Substitutions in a nanobody modelled against a DUF3221 domain-containing protein

The nanobody covers a surface of strands and loops on a DUF3221 domain-containing protein from Bacillales, where hydrophobic side chains lie among acidic ones and stretches of accessible backbone. Nothing here was measured in the laboratory: all structures and effects on binding are computed predictions.

Target sequence, possibly a single domain of the protein: MEHQEGVIVDIKELSDGINQILVIPNILPEDISNKKLDELIKLAQEKGGAYYSFEIGKYVDFQVGTHVIVYWDGSQLDSNPPQRGLDKVDIISK

Starting nanobody (VHH) sequence: QVQLQESGGGLVQAGGSLRLSCAASGSISSIDVMGWYRQAPGKEREFVAGIRRSGRTFYADSVKGRFTISRDNAKNTVYLQMNSLKPEDTAVYYCAVLPQEVNEYTGSIVGLRNYWGQGTQVTVSS

Folding the sequences together gives this model.
């Protein structure tokens, strides 16, 4: 199982019943302040961030700015940032 | 602030049925998704079923075809009809609501924060 530590910078509903988060490693919450989504996507591309999807309700109790460790099975869609299925999330700090 | 009042848990034999209810009150105007989670001894809490204000339903694979979630929007009450119960369904069942709070300018979700009830025990004997 692969894992990455990072900060959640965006949360959306990808399709009905599927949530998606954008996680960027090696940043601080203040690095996302006052940034538009296009800027956050560019930052993710620069820092090796990725999208993680999961079914509605499966993972809860976090927000934009939360520090996490995200886990996936190593599979991804090779977009930039890549898209991964979320298998587990550990909240480090909010 | 949201208050959740659960009822309907109990002891039932395998193959039996139970109906859980949860009434939501308080600051409920922003609530879109209501649902149920469960936690068996020694396991993490897991999603069971959810329902939007529109009536759109979502189910965990383990309960599809056996459980039915429904909602009375006028009473802000969600129901879980549990049929064909198995010993593996034994757990504390928690009512939950998920806030529908988004940034109005970007459409981004602010957070995924559940409000939880106190739980109701469901025990399925073999």

Numbering is sequential along each chain and follows no antibody scheme. In the starting model, binder CDR2 meets target E13, D16, G17 and I56. CDR3 lies against target I11, K12 and F54 and runs along the loop from V60 to V64, while framework residues reach target G57 and V60. Each variant is built on, and compared with, the reference, meaning the best design up to that point. Initially this is the starting nanobody.

(1) L112F, in CDR3, gives a much lower predicted affinity. The binder's leucine rests against target I11, F54 and F62, and its backbone hydrogen-bonds to the backbone of D61 and F62. The variant cannot be placed on the target with confidence. Phenylalanine is also hydrophobic, so the likely difficulty is fitting a larger, flat ring into this space.

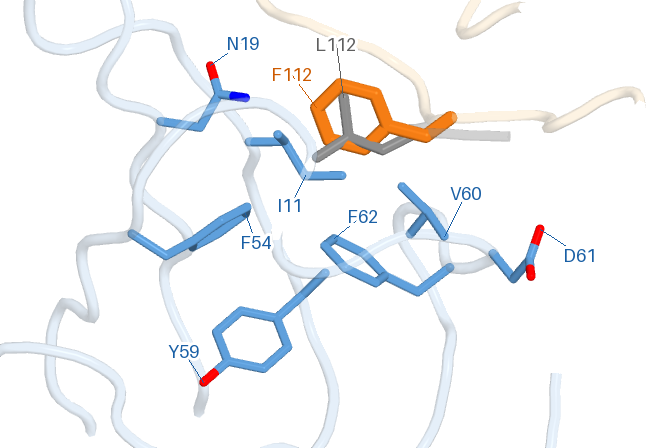
L112F near target I11, F54 and F62, with the old side chain in gray, the new one in orange and target residues in blue. Each close-up shows one of several predicted models, with close polar atoms joined by dashes; the discussion ignores those that don't recur across predictions.

(2) R52G and F58L, made together in CDR2, are disfavored by the calculation. Binder R52 forms salt bridges with target E13 and D16, and F58 lies against D16, G17 and I56. Glycine removes the charge and leucine offers less surface than the ring. Either could matter, but their effects cannot be separated, and no reliable pose emerges.

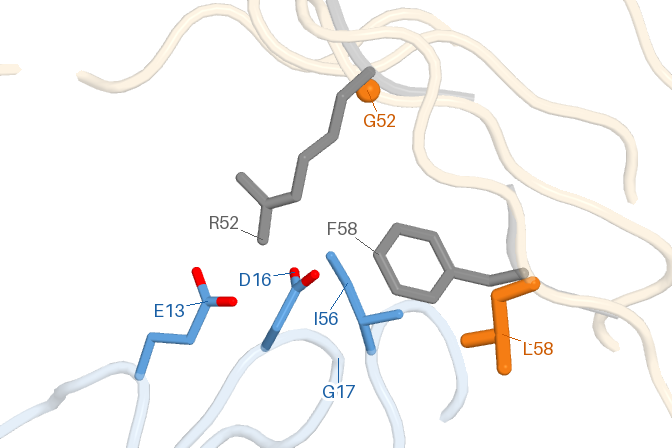
R52G and F58L laid onto the reference pose, with target E13, D16, G17 and I56.

(3) R52Y underperforms in silico by a wide margin. Tyrosine retains bulk and can donate a hydrogen bond, but it cannot pair ionically with target E13 and D16 as the binder's arginine does. The binding mode becomes uncertain, plausibly because this acidic patch has lost a counter-charge.

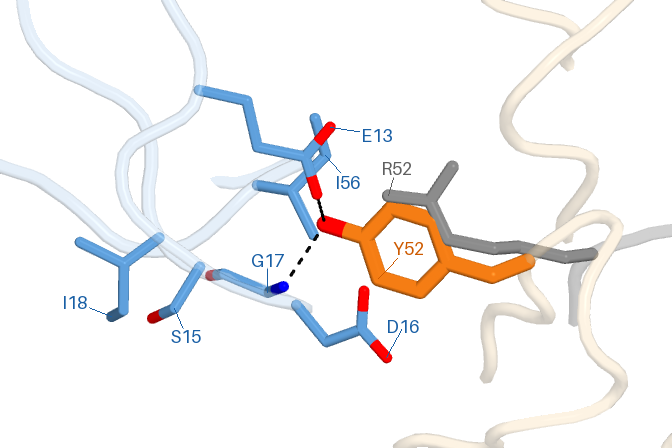
R52Y beside target E13, D16 and I56.

(4) R52F is predicted to be strongly deleterious, and it yields no dependable model of the complex. A nonpolar ring has nothing to offer the carboxylates of target E13 and D16. The similar results with and without a ring hydroxyl suggest that positive charge is what the binder needs here.

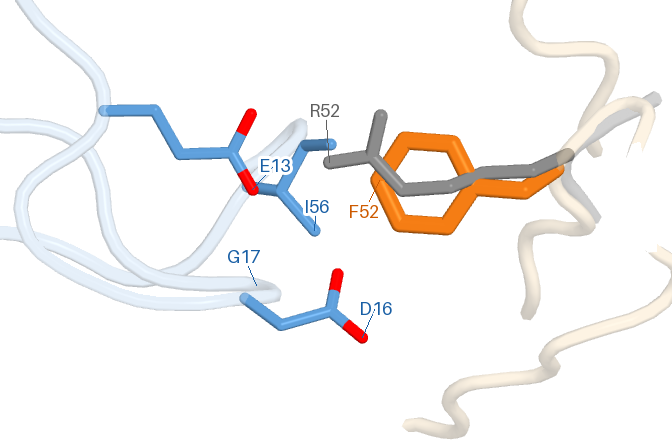
R52F superimposed on the reference pose, with target E13, D16 and I56.

(5) With N114L, in CDR3, predicted affinity is lower. The binder's asparagine contacts target V60 and hydrogen-bonds through its backbone to D61. Leucine might seem a natural partner for valine, yet the variant has no well-defined pose. Its bulkier branched end may be hard to accommodate so close to the target loop.

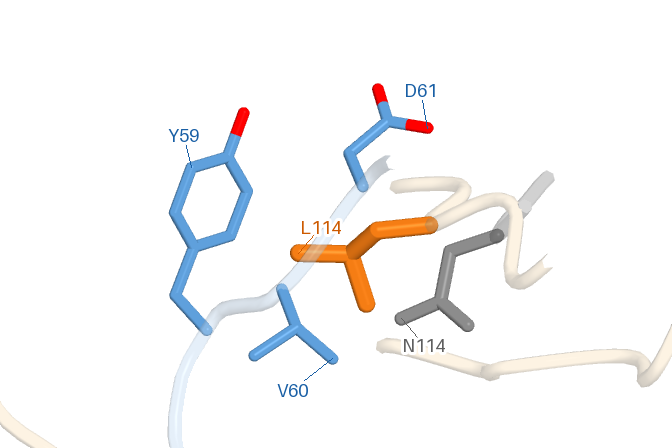
N114L next to target Y59, V60 and D61.

(6) The calculation disfavors R52Y combined with L98W. The first again removes the salt bridges to target E13 and D16, and the second puts a large ring at a CDR3 position that only grazes target V60. The decline is smaller than with R52Y alone, but neither variant docks convincingly, so this says little for tryptophan.

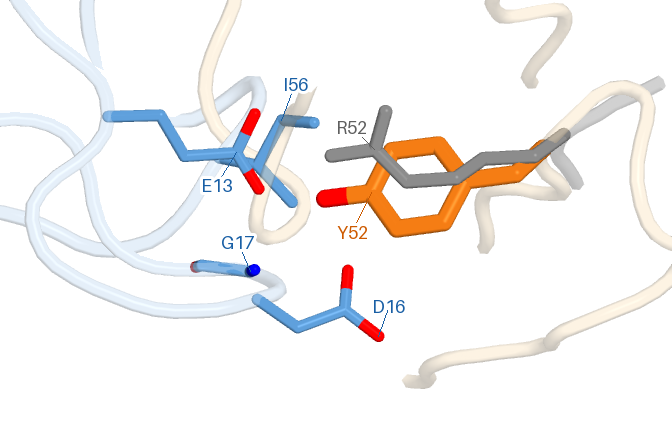
R52Y in the double variant, laid onto the reference pose near target E13 and D16.

(7) S108P, in CDR3, sharply lowers predicted affinity and leaves the pose unresolved. The binder's serine makes no lasting contact with the target, so lost contacts do not explain the result. Proline restricts backbone angles and may distort the adjoining stretch, where binder I109, V110 and L112 all engage the target.

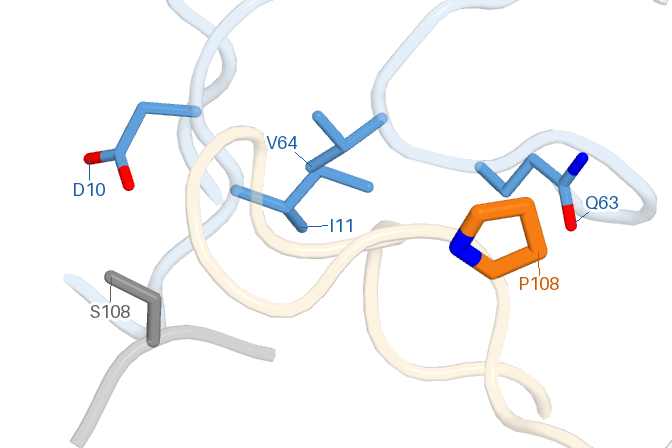
S108P overlaid on the reference pose, with target D10, I11, Q63 and V64.

(8) F58V together with S108N underperforms in silico. Valine is much shorter than the binder phenylalanine that covers target D16, G17 and I56, while asparagine replaces a serine with no regular target partner. Lost packing is a reasonable guess, but there is no trustworthy pose and neither substitution is tested alone.

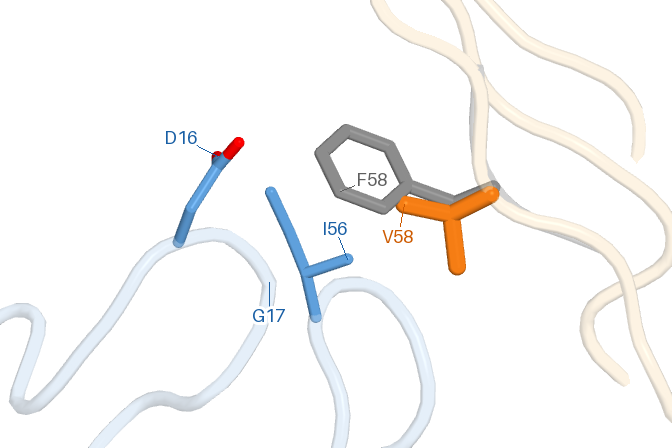
F58V in the double variant, placed on the reference pose with target D16, G17 and I56.

(9) L112Y is predicted to be deleterious. It brings a ring and a polar hydroxyl to the site where the binder's leucine meets target I11, F54 and F62. The penalty is milder than for phenylalanine, for no evident reason, but again the binder finds no secure position, consistent with a poor fit for aromatic rings.

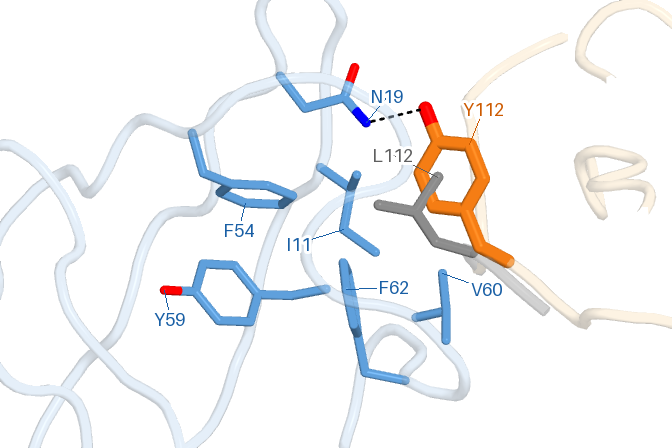
L112Y among target I11, N19, F54 and F62.

(10) V33T, in CDR1, is predicted to be neutral. The binder's valine only brushes target I56, and threonine, similar in size but more polar, has no persistent target contact. There appears to be little interaction to lose. The reference remains the starting nanobody.

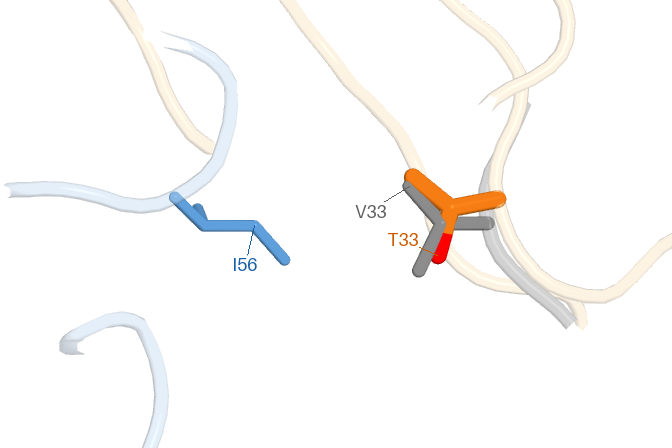
V33T and target I56.

(11) The CDR3 pair I109D and L112R is heavily disfavored by the calculation. In the reference, binder I109 lies against target I11 and K12, and L112 against I11, F54 and F62. Aspartate could in principle pair with K12, but no credible complex is obtained. Burying charges against a mostly nonpolar surface is probably costly, although each substitution's share is unknown.

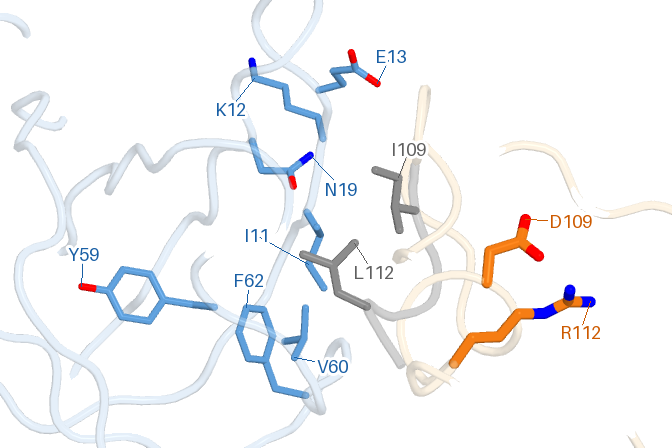
I109D and L112R laid onto the reference pose, with target I11, K12 and F62.

(12) Predicted affinity is far lower for L112T, whose placement on the target is also uncertain. Threonine is shorter and more polar than leucine and probably cannot fill the space between target I11, F54 and F62. Taken with the aromatic variants, this suggests that binder position 112 is sensitive to both size and shape.

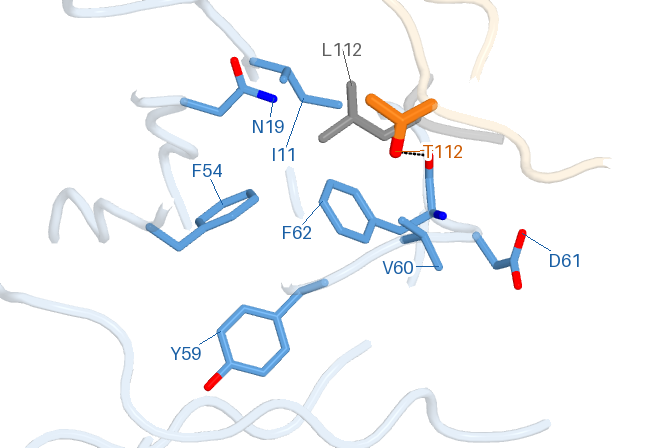
L112T facing target I11, F54 and F62.

(13) V33M greatly outperforms the reference in silico. Where the binder's valine is at the limit of its reach, methionine makes firm contact with target I56. Its longer, flexible, nonpolar side chain seems to close a gap, which would also explain why the valine-sized threonine changed little. This variant becomes the reference.

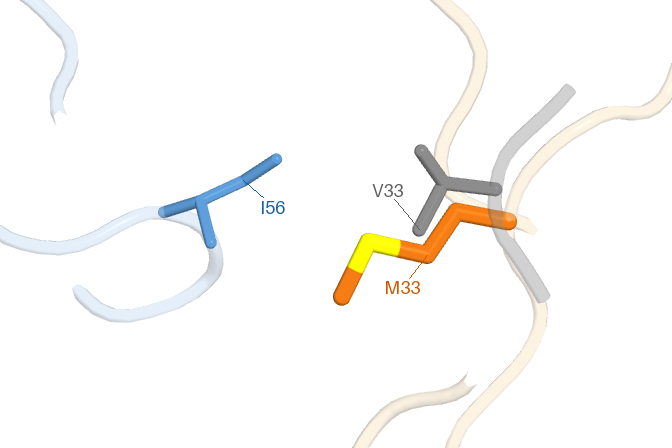
V33M and target I56.

(14) T57L in CDR2 and N114A in CDR3 are together favored by the calculation. Binder position 57 has no sustained target contact before or after, and A114 keeps the asparagine's contact with target V60 and its backbone hydrogen bond to D61. Elsewhere, binder R52 now leans on target I56 and L98 on V60, although binder E44 approaches the like-charged target D90. The interface may settle more closely, but neither substitution can be credited alone. Both join M33 in the new reference.

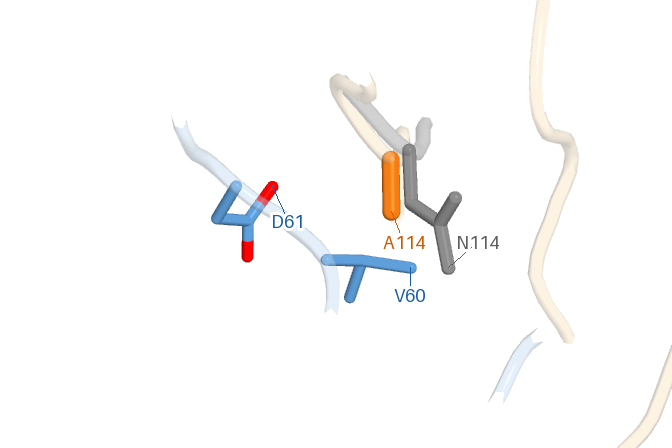
N114A in the double variant, with target V60 and D61.

(15) A114P gives a much higher predicted affinity. Proline has no amide hydrogen, and the backbone hydrogen bond to target D61 disappears, but the ring nestles against both V60 and D61. Binder Y37 gains contact with target V60, and R113 with D61 and F62, while L98 loses its hold on V60. The compact ring probably fixes CDR3 in a shape that suits the target loop. The reference now carries M33, L57 and P114.

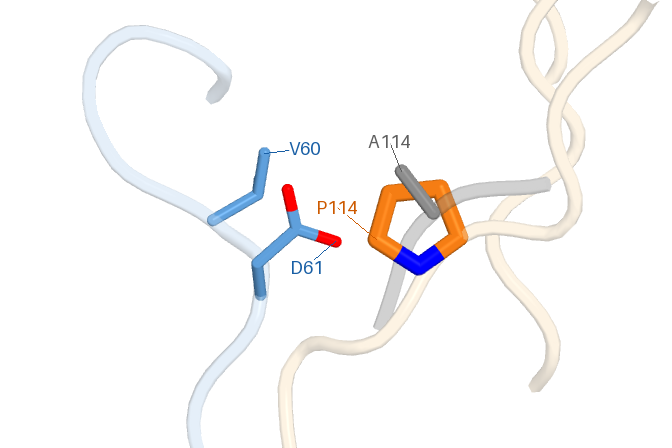
A114P beside target V60 and D61.

(16) P114M is predicted to be highly deleterious. Methionine still touches target V60 and D61 and even restores the backbone hydrogen bond to D61. However, binder Y37 loses its packing against target G57 and V60, and R113 loses that against D61. The restored bond evidently does not compensate, and proline's value may lie largely in positioning other binder residues.

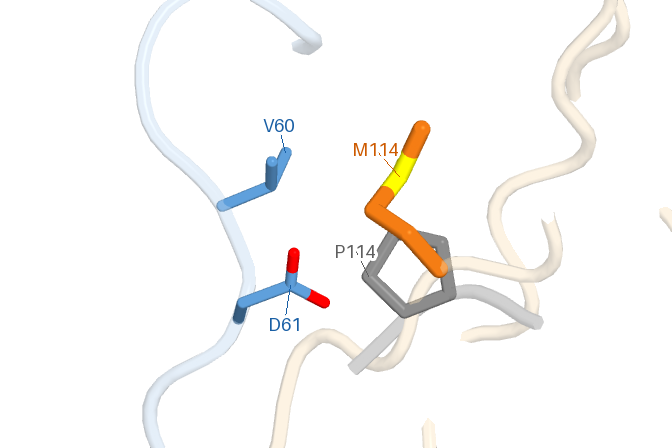
P114M beside target V60 and D61.

(17) L112W substantially underperforms in silico. Tryptophan still meets target I11 and F62 and reaches N19, but it loses contact with F54, and its backbone bonds to F62 but no longer to D61. Binder Y37 parts from target V60, and R113 from D61 and F62, although L98 regains V60. The large ring appears to push CDR3 out of its close fit.

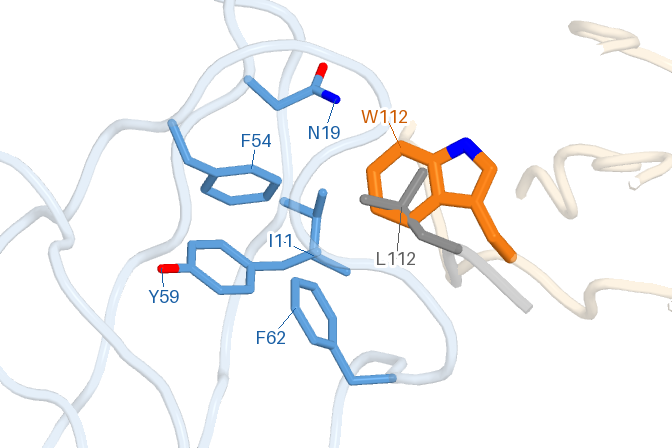
L112W among target I11, N19, F54 and F62.

(18) P114L brings a large drop in predicted affinity, and no firm pose is found. It gives up the binder proline's constrained backbone and snug contact with target V60 and D61. Leucine has now fallen short of both asparagine and proline here, suggesting that compactness matters more than hydrophobicity.

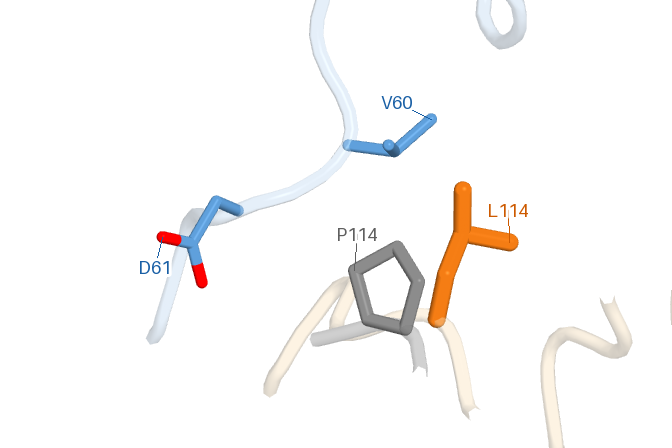
P114L next to target V60 and D61.

(19) The calculation strongly disfavors I109G. Without a side chain, this binder position lets go of target I11 and K12. The backbone hydrogen bond between binder V110 and target V64 is also lost, as is the packing of R113 against D61 and F62. New contacts, from binder Y105 to target N34 and from T106 to D10, do not make up the difference. The isoleucine probably anchors this part of CDR3, which shifts when a flexible glycine replaces it.

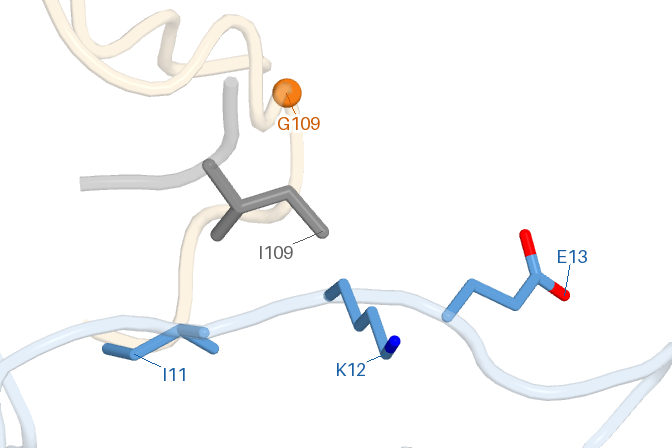
I109G near target I11, K12 and E13.

The best design overall is variant 15, which differs from the starting nanobody by V33M, T57L and N114P. Its predicted affinity is much higher than that of the start, and its interface is modelled with confidence.

Final sequence: QVQLQESGGGLVQAGGSLRLSCAASGSISSIDMMGWYRQAPGKEREFVAGIRRSGRLFYADSVKGRFTISRDNAKNTVYLQMNSLKPEDTAVYYCAVLPQEVNEYTGSIVGLRPYWGQGTQVTVSS

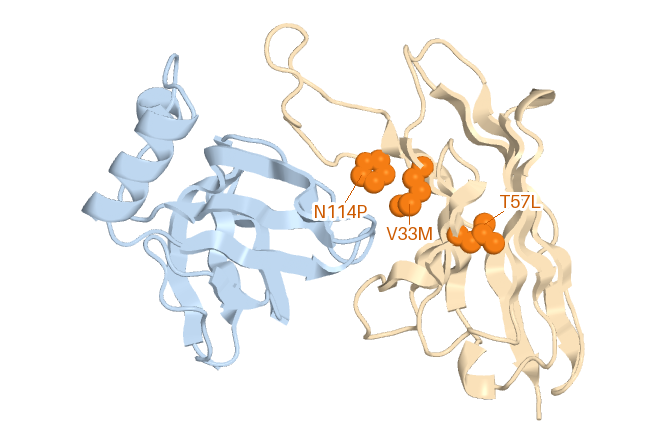
The whole final complex, with the target in pale blue, the binder in pale orange and the side chains that differ from the start as orange spheres.

Against this target, the predictions favor a CDR3 that follows the V60 to V64 loop closely, with backbone hydrogen bonds from binder V110 and L112. Position 112 is best served by leucine, a medium-sized aliphatic side chain that fits target I11, F54 and F62. Position 109 favors a hydrophobic side chain such as isoleucine against target I11 and K12. Position 114 favors a compact residue, above all proline, against target V60 and D61.

Outside CDR3, the predictions favor a positive charge at binder position 52, facing target E13 and D16, and a long nonpolar side chain such as methionine at 33 to reach target I56. Binder F58 covers target G17 and I56 and is reasonably kept, though it is never changed alone, and L57 has no demonstrated role of its own. Binder Y37, F47, R56, R113 and W116 complete the modelled interface but are not varied.

The calculations argue against aromatic or small polar residues at 112, uncharged rings at 52, leucine or methionine at 114, glycine at 109, and charges placed at 109 and 112 together. Proline is disfavored at 108 although favored at 114, so stiffening the loop is expected to help only where the resulting shape matches the target.